Mutating an antibody Fv against a bacterial DUF433 protein

The target was a bacterial DUF433 domain-containing protein, possibly a single domain of it, with this sequence: MSTKVAHPYITSKEDIGGGKPVIVGTRTRVANIVAYYRLGFSPEELAREFPHLTLSQIHDALSYYYEHQRDIDKEIDENSEENIKKLIQK

The site was mostly helical, with a hydrophobic patch beside a short loop and a run of charged residues along one flank.

The starting Fv was: VH: QVQLQESGPGLVKPSQTLSLTCSFSGFSETKPFAGYGWIRQPSGKGLEWLAHINVLGRSYYNPSLKSRLTISKDTSKNQVSLKITSVTAADTAVYFCARILTFTGRVDSWGQGTLVTVSS VL: DIQMTQSTSSLSASVGDRVTITCRASQSNYNQWNWYQQKPGKAVKLLIYWSDELASGVPSRFSGSGSGTDYTLTISSLQQEDFATYFCQQNEFMFITFGQGTKLEIK

Predicted complex (target, then binder):
Amino acid sequence: MSTKVAHPYITSKEDIGGGKPVIVGTRTRVANIVAYYRLGFSPEELAREFPHLTLSQIHDALSYYYEHQRDIDKEIDENSEENIKKLIQK
Amino acid sequence: QVQLQESGPGLVKPSQTLSLTCSFSGFSETKPFAGYGWIRQPSGKGLEWLAHINVLGRSYYNPSLKSRLTISKDTSKNQVSLKITSVTAADTAVYFCARILTFTGRVDSWGQGTLVTVSS
Amino acid sequence: DIQMTQSTSSLSASVGDRVTITCRASQSNYNQWNWYQQKPGKAVKLLIYWSDELASGVPSRFSGSGSGTDYTLTISSLQQEDFATYFCQQNEFMFITFGQGTKLEIK
């Protein structure tokens, strides 16, 4: 199979995460990874925050983000109260 | 709406430290929680972002000014403060407190601004 | 390093005119664009976010658009209260960058 691999670790076709982009084989949304990233988490810090993910998966999510910034930023903005509550109330 | 109120010295002598404080409040404050920071405008010039603190307390500084800037937040008082060391006439500006949405970087609320003049 | 340029520093127009203010980025449109209005003696006001979304309370005569590296703010029918300085803005991560500003003056 000739594959044009853009983001091998990202999928959005399954009924997981409401059809939003996730890491393949997980329920982790790209938007969740990016929200922490935009709060100042390095990729290494992201790997500690999401211990079920590899650095390859994390970097793929960040690469996907820069190709889909408007959609991911809107998803983050729409869920920002939930995201902030997780960070503060934890 | 969030309200932002700047407090500053008005006049500062060259080589001294400029200190600014911003108080933030609002009954209709909407989620999400945001970052707070400072933007300045020299007379007749454009806007220059200086620094901000995000909701987790991480600080970010304009790289061209980083060595002279310190931003801090007092969460018990709902205040954010900025210090600029070793000021010169080039630091004369109107200083705005700003609410910066953490995830998008847009400034959704601005204070009225406070003029700081650096002069002998 | 993303640089933002508002090539026109000053514009003159009449009430009722259609006015377009442009902003250009040195790189592609991966970042989101915001527009602000500044009037003397008043707080700076967010007009447009996400390149084309109208902020709450902003009159519908304002609109934003853009693609690639070119973004515009349009005022469809200029009103007396619209003369002001207009800034575009984007961020790179946590760093915030403004265009130089375009002053709109009424003839």

Numbering is sequential along each chain, without an antibody scheme. Binder residues carry VH or VL, and all others are the target's. Initially, VH covered the hydrophobic patch around A35, L39, I76 and I84 and the G40–F41 loop, while VL lay along R70, D73 and K74. All structures and effects here came from computational prediction, not measurement, and real binding may differ. Each mutant was made from the best design so far, called the working design.

The first mutant was VH L56F, at a CDR-H2 leucine that rested against L87. With this mutation, the complex was predicted to hold about as well as before, and leucine stayed. The ring reached L39, I84 and I88 as well as L87, but VH V55 lost I84 and VH F103 lost N83, so packing may simply have been redistributed.

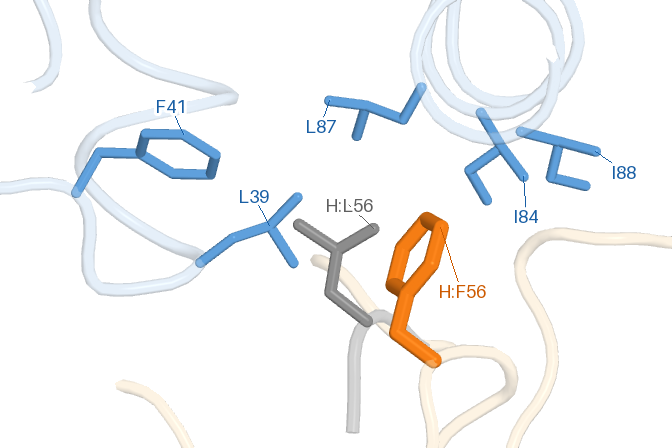
VH L56F, with the old side chain gray, the new one orange, and target L39, F41, I84, L87 and I88 blue. The close-ups each come from a single predicted structure, whose polar contacts are dashed; the discussion ignores those that don't recur across predictions.

VH F103S replaced a CDR-H3 phenylalanine that lay against A35, L39, I76, S80, N83 and I84 and hydrogen-bonded through its backbone to R38. When serine was introduced, predicted binding improved, and this became the working design. Serine kept only the backbone bond, while VH F33 of CDR-H1 took over A35, L39 and I76. Removing one ring apparently let another settle into the patch.

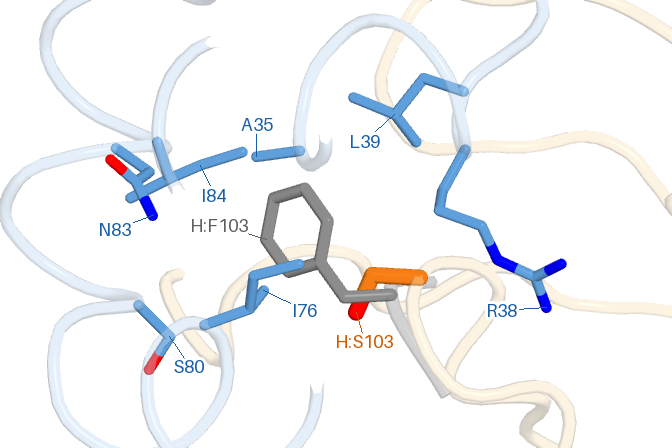
VH F103S among target A35, R38, L39, I76, S80 and I84.

VH F33T + VL D52Y changed that other ring, now on A35, L39, I76, S80 and L87, and a CDR-L2 aspartate salt-bridged to R70. The binder with this pair was a far weaker predicted hit than the working design and was dropped. It could not be placed reliably on the target. Losing the ring's packing, the charge pair or both could have been responsible.

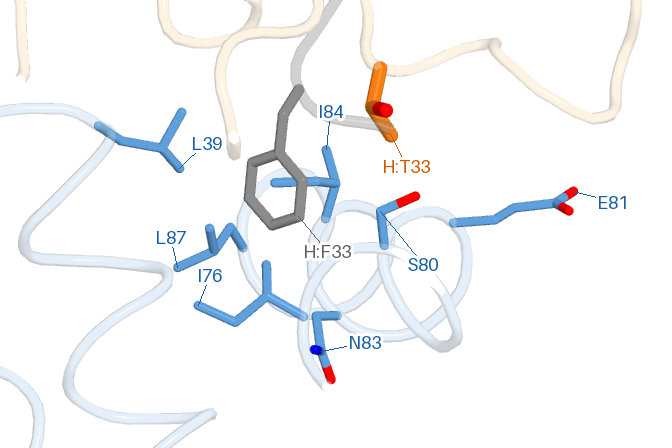
VH F33T with target L39, I76, S80, I84 and L87.

VH T102I altered a CDR-H3 threonine that only grazed R38 and L39. Benchmarked against the working design, the mutant ranked about equally for predicted binding and was not kept. Isoleucine packed against R38 and made a backbone hydrogen bond to it, but VL Q32 lost its own bond to R38 and VL Y30 left Y66, probably an even trade.

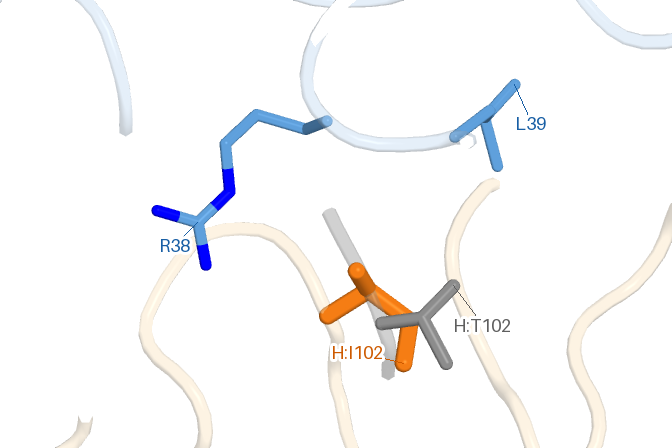
VH T102I beside target R38 and L39.

VH Y60F + VH T104G changed a tyrosine hydrogen-bonded to the L39 backbone and a threonine lying against D73. Predicted affinity increased relative to the working design, and both were carried forward. The phenylalanine sat on G40, the glycine just brushed R38, and VH S103 gained I76, although it and VL Q32 lost hydrogen bonds to R38. Glycine may have given CDR-H3 room to resettle, but neither mutation was tested alone.

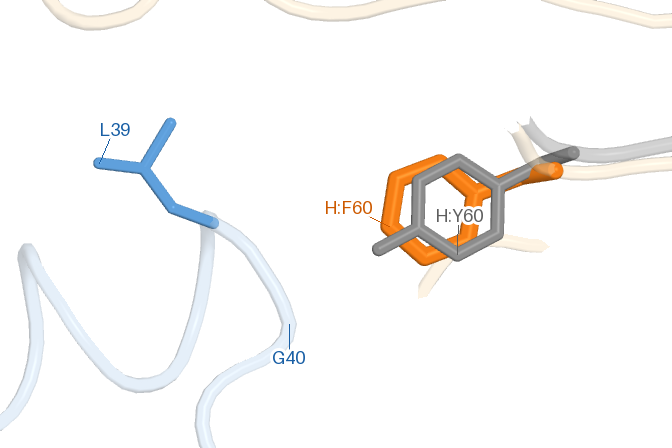
VH Y60F next to target L39 and G40.

In VL Y30R + VL N91Y, the old CDR-L1 tyrosine had leaned on Y66, and the CDR-L3 asparagine had scarcely reached R38. Owing to these mutations, the modelled complex weakened, and both were discarded. The new tyrosine packed against R38, but the arginine only skimmed Y66 and Q69, and VL N29 lost its backbone bond to Q69. A flexible, charged side chain was perhaps a poor substitute for a ring against Y66.

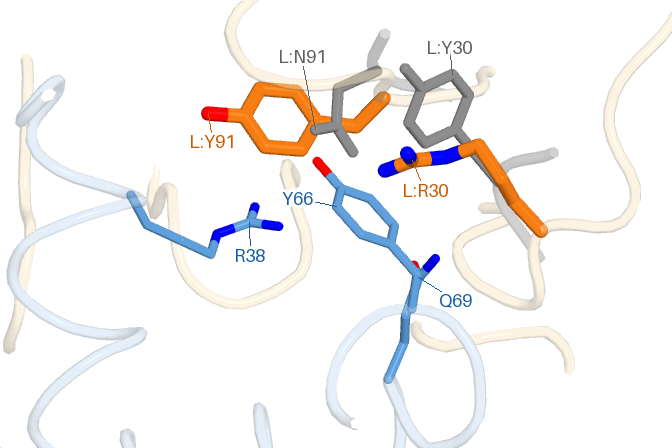
VL Y30R + VL N91Y with target R38, Y66 and Q69.

VH E29I + VH F33D replaced a glutamate with no lasting target contact and the ring covering A35, L39, I76 and I84. When the pair was introduced, predicted binding weakened greatly, so the working design stood. Isoleucine found no steady partner, aspartate barely reached S80, and VH P32 lost S80. The likelier culprit was the aspartate, since a short, charged side chain is costly to bury against hydrophobic residues.

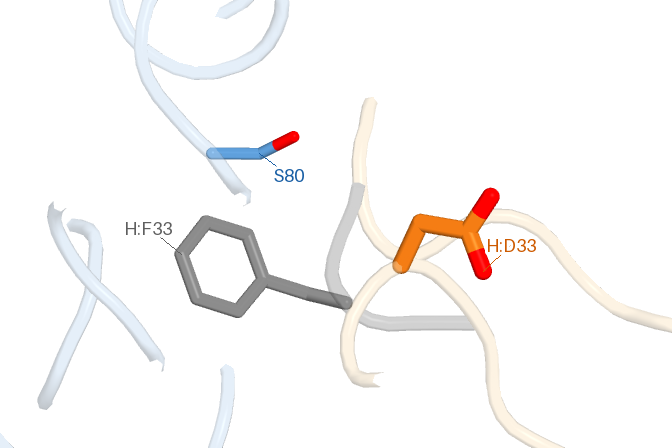
VH F33D near target S80, with the old binder laid onto the new pose.

VH F33W + VH G104K enlarged the same ring on the hydrophobic patch and replaced the glycine at the edge of R38. This binder was a weaker predicted hit than the working design and was set aside. Tryptophan lay on S80 and I84, away from A35, L39 and I76, suggesting that it did not fit the phenylalanine's place. Lysine formed a salt bridge with D77, but VH S103 lost its hydrogen bond to that residue and its packing on I76.

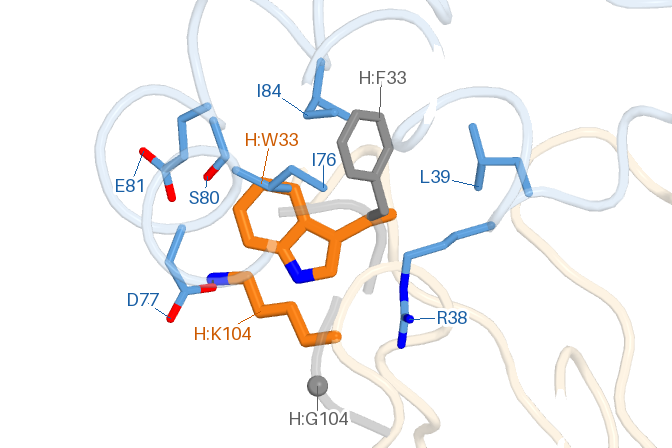
VH F33W + VH G104K with target R38, L39, I76, D77, S80 and I84.

VL W50M exchanged a CDR-L2 tryptophan spread across D73, K74 and D77. Set against the working design, it ranked about equally for predicted binding, and tryptophan stayed. Methionine covered the same residues and added a backbone hydrogen bond to R70, while VL Y30 lost Y66. This surface seemed to accept a flexible nonpolar side chain as readily as a ring.

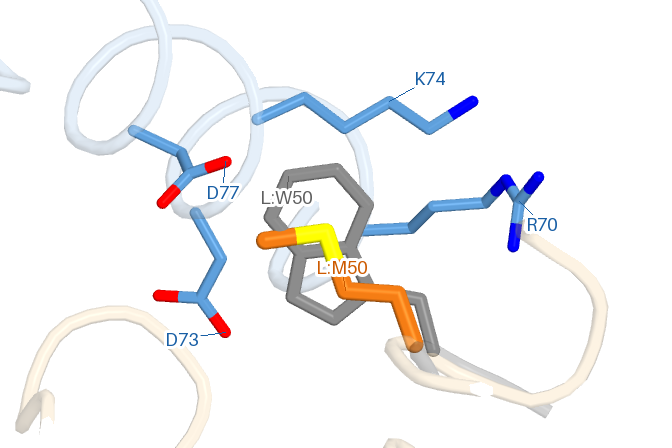
VL W50M against target R70, D73, K74 and D77.

In VH R58W + VH T102Q, the CDR-H2 arginine had bonded to the G40 backbone, lain against F41 and paired with E45, and the threonine had made a backbone bond to R38. Computed affinity decreased relative to the working design, and neither was kept. Glutamine preserved the R38 bond and touched L39. Tryptophan covered L39, G40 and F41 but made neither the hydrogen bond nor the salt bridge, a loss that extra packing probably could not repay.

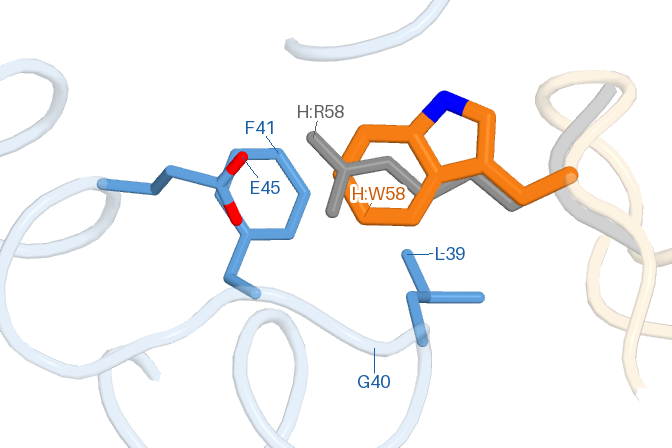
VH R58W with target L39, G40, F41 and E45.

VH L56N + VH R106L changed a leucine now resting on L39 and F41 and a CDR-H3 arginine salt-bridged to D77. Owing to the pair, the predicted complex weakened severely, and the mutant was rejected. No dependable binding arrangement emerged. A polar amide would suit those hydrophobic neighbours poorly, and leucine cannot pair with a carboxylate, so either mutation could have done the damage.

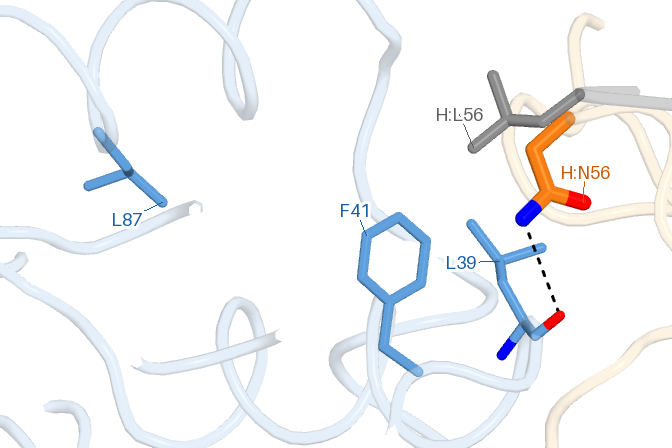
VH L56N with target L39, F41 and L87.

VH P32I + VL Q32Y replaced a CDR-H1 proline against D77 and S80 and a CDR-L1 glutamine against R70. Once both were introduced, predicted binding improved, giving a new working design. The tyrosine packed against Q69 and hydrogen-bonded to D73 and the backbones of Q69 and R70. Isoleucine kept S80, while VH K31 reached E81 and VH F33 gained N83 and a backbone bond to S80. VL gave up some contacts, including those with Y66 and D77. The tyrosine's polar network, a CDR-H1 freed of proline's constraint, or both may have outweighed those losses.

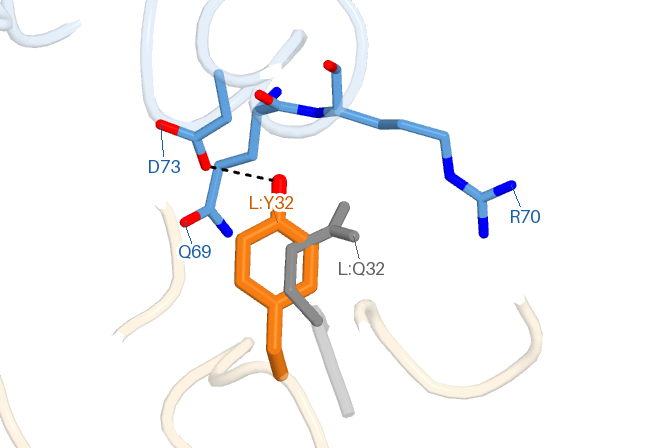
VL Q32Y beside target Q69, R70 and D73.

VH N54Y + VH G104R altered a CDR-H2 asparagine that touched L39 and bonded to its backbone, and the glycine lying just off R38 and D73. The resulting binder was a far weaker predicted hit than the working design and was dropped. Tyrosine kept the packing without the bond. Arginine bonded to Q69 but brought its positive charge close to R38, and CDR-H1 shifted, with VH K31 leaving E81 and VH F33 leaving S80. Repulsion and the lost hydrogen bonds were both plausible causes.

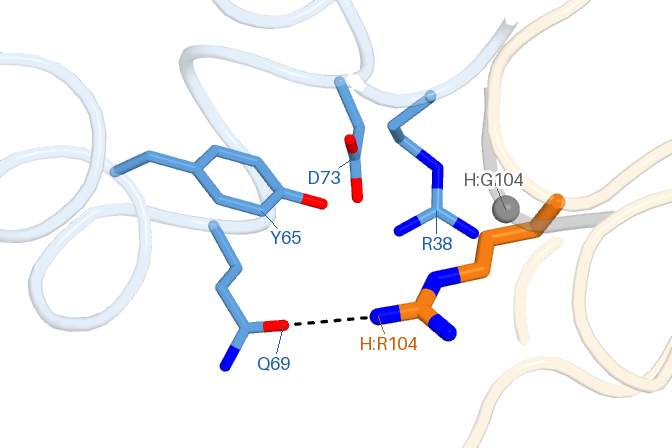
VH G104R among target R38, Y65, Q69 and D73.

VH L56F was then tried again, with the leucine now touching L39, F41 and L87. Benchmarked against the working design, it ranked lower for predicted binding, and leucine remained. The ring kept L39 and F41 but lost L87, while VH K31 lost E81 and VH F33 lost N83 and its bond to S80. Bulk that had been tolerated earlier apparently disturbed the contacts CDR-H1 had since acquired.

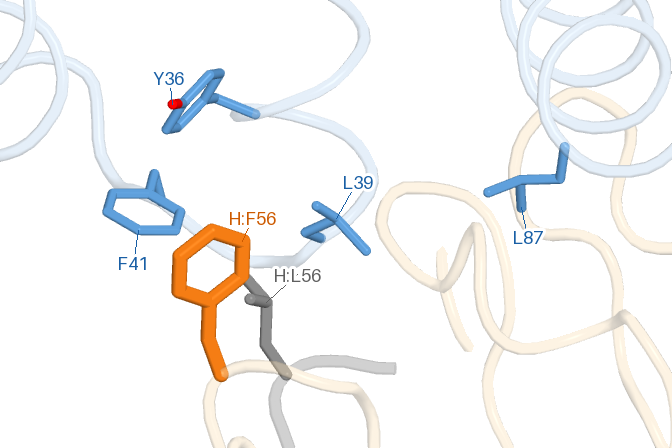
VH L56F with target Y36, L39, F41 and L87.

In VH T102I + VH S103T, the old threonine had held R38 by packing and a backbone bond, and the serine had touched D73 and hydrogen-bonded to D77. Predicted affinity rose above that of the working design, and both were adopted. Each new residue kept those contacts, with isoleucine adding A35 and I76 and threonine adding I76, which VH F33 gave up. These branched side chains probably filled the edge of the patch more fully. Since VH T102I alone had made little difference earlier, the gain may have depended on its partner or on the intervening mutations.

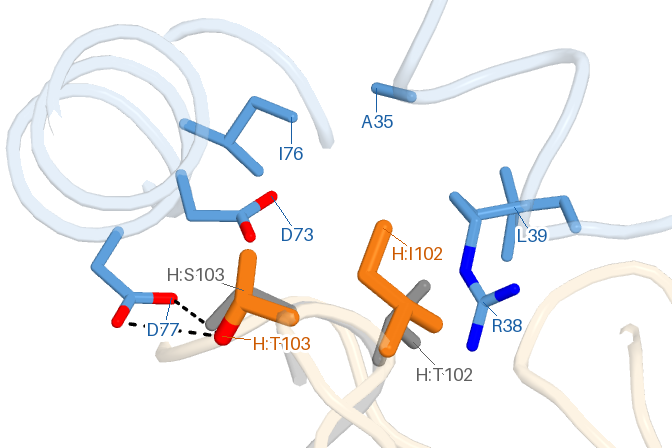
VH T102I + VH S103T with target A35, R38, L39, D73, I76 and D77.

VH K31N replaced a CDR-H1 lysine that lay along E81 and formed a salt bridge with it. Owing to this mutation, the modelled complex weakened, and lysine was retained. Asparagine still touched E81 but could not pair with its charge, and VH F33 lost its backbone bond to S80. The salt bridge likely helped hold the loop against the helix.

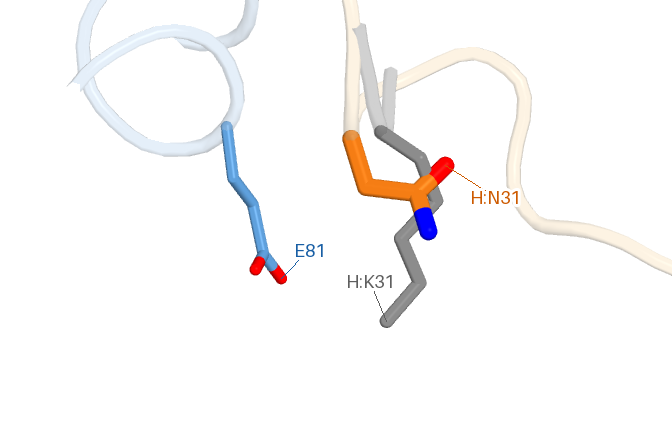
VH K31N beside target E81.

VH K31G + VL M94L changed the same partner of E81 and a CDR-L3 methionine resting on R38. When these were introduced, predicted binding weakened, and neither was kept. Leucine preserved the R38 contact and VL F93 gained one, but glycine made no steady contact and VH F33 again lost its bond to S80. The resemblance to VH K31N pointed to the missing lysine, though a cost from the leucine could not be excluded.

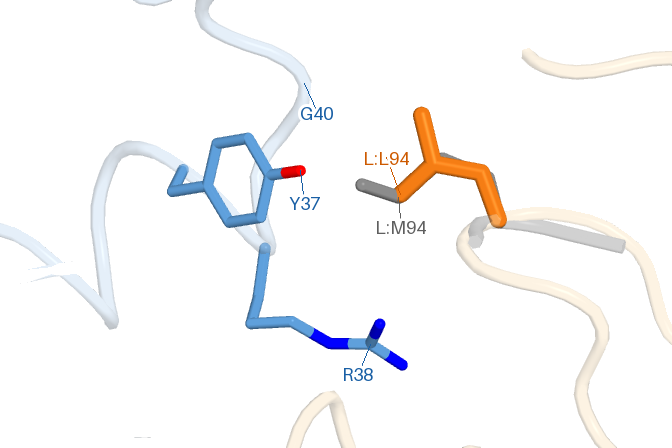
VL M94L with target Y37, R38 and G40.

The best design overall carried VH P32I + VH Y60F + VH T102I + VH F103T + VH T104G + VL Q32Y, with VH 103 reaching threonine by way of serine. It ranked far above the start for predicted binding, and its interface was modelled with confidence.

Its sequence was: VH: QVQLQESGPGLVKPSQTLSLTCSFSGFSETKIFAGYGWIRQPSGKGLEWLAHINVLGRSFYNPSLKSRLTISKDTSKNQVSLKITSVTAADTAVYFCARILITGGRVDSWGQGTLVTVSS VL: DIQMTQSTSSLSASVGDRVTITCRASQSNYNYWNWYQQKPGKAVKLLIYWSDELASGVPSRFSGSGSGTDYTLTISSLQQEDFATYFCQQNEFMFITFGQGTKLEIK

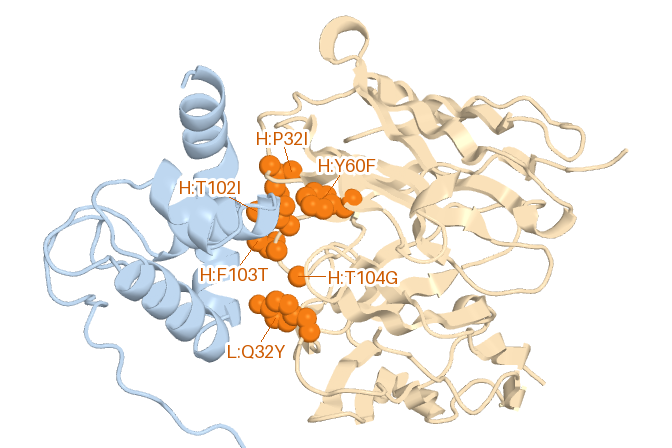
The whole final complex, with the target pale blue, the binder pale orange and side chains that differ from the start as orange spheres.

For this target, the predictions favored phenylalanine at VH 33 over A35, L39 and I84, since every mutant that replaced it fared worse, though always with a second mutation present. Beside it they favored a compact CDR-H3, with isoleucine at VH 102, a small hydroxyl side chain at VH 103 for D77, and glycine at VH 104. Leucine at VH 56 suited L39, F41 and L87, and phenylalanine served at VH 60 against G40.

Around that core, the favored design made well-matched polar contacts. The clearest case was VH K31 with E81. Support for VH R58 with E45, VH R106 with D77, VL D52 with R70, VH N54 with the L39 backbone and VL Y32 with Q69, R70 and D73 came only from paired mutations. VL 50 accepted tryptophan or methionine. The predictions argued against polar or oversized residues at VH 33, a competing ring at VH 103, long positive side chains at VH 104 near R38, extra bulk or polarity at VH 56, and trading the rim's salt bridges for more hydrophobic surface.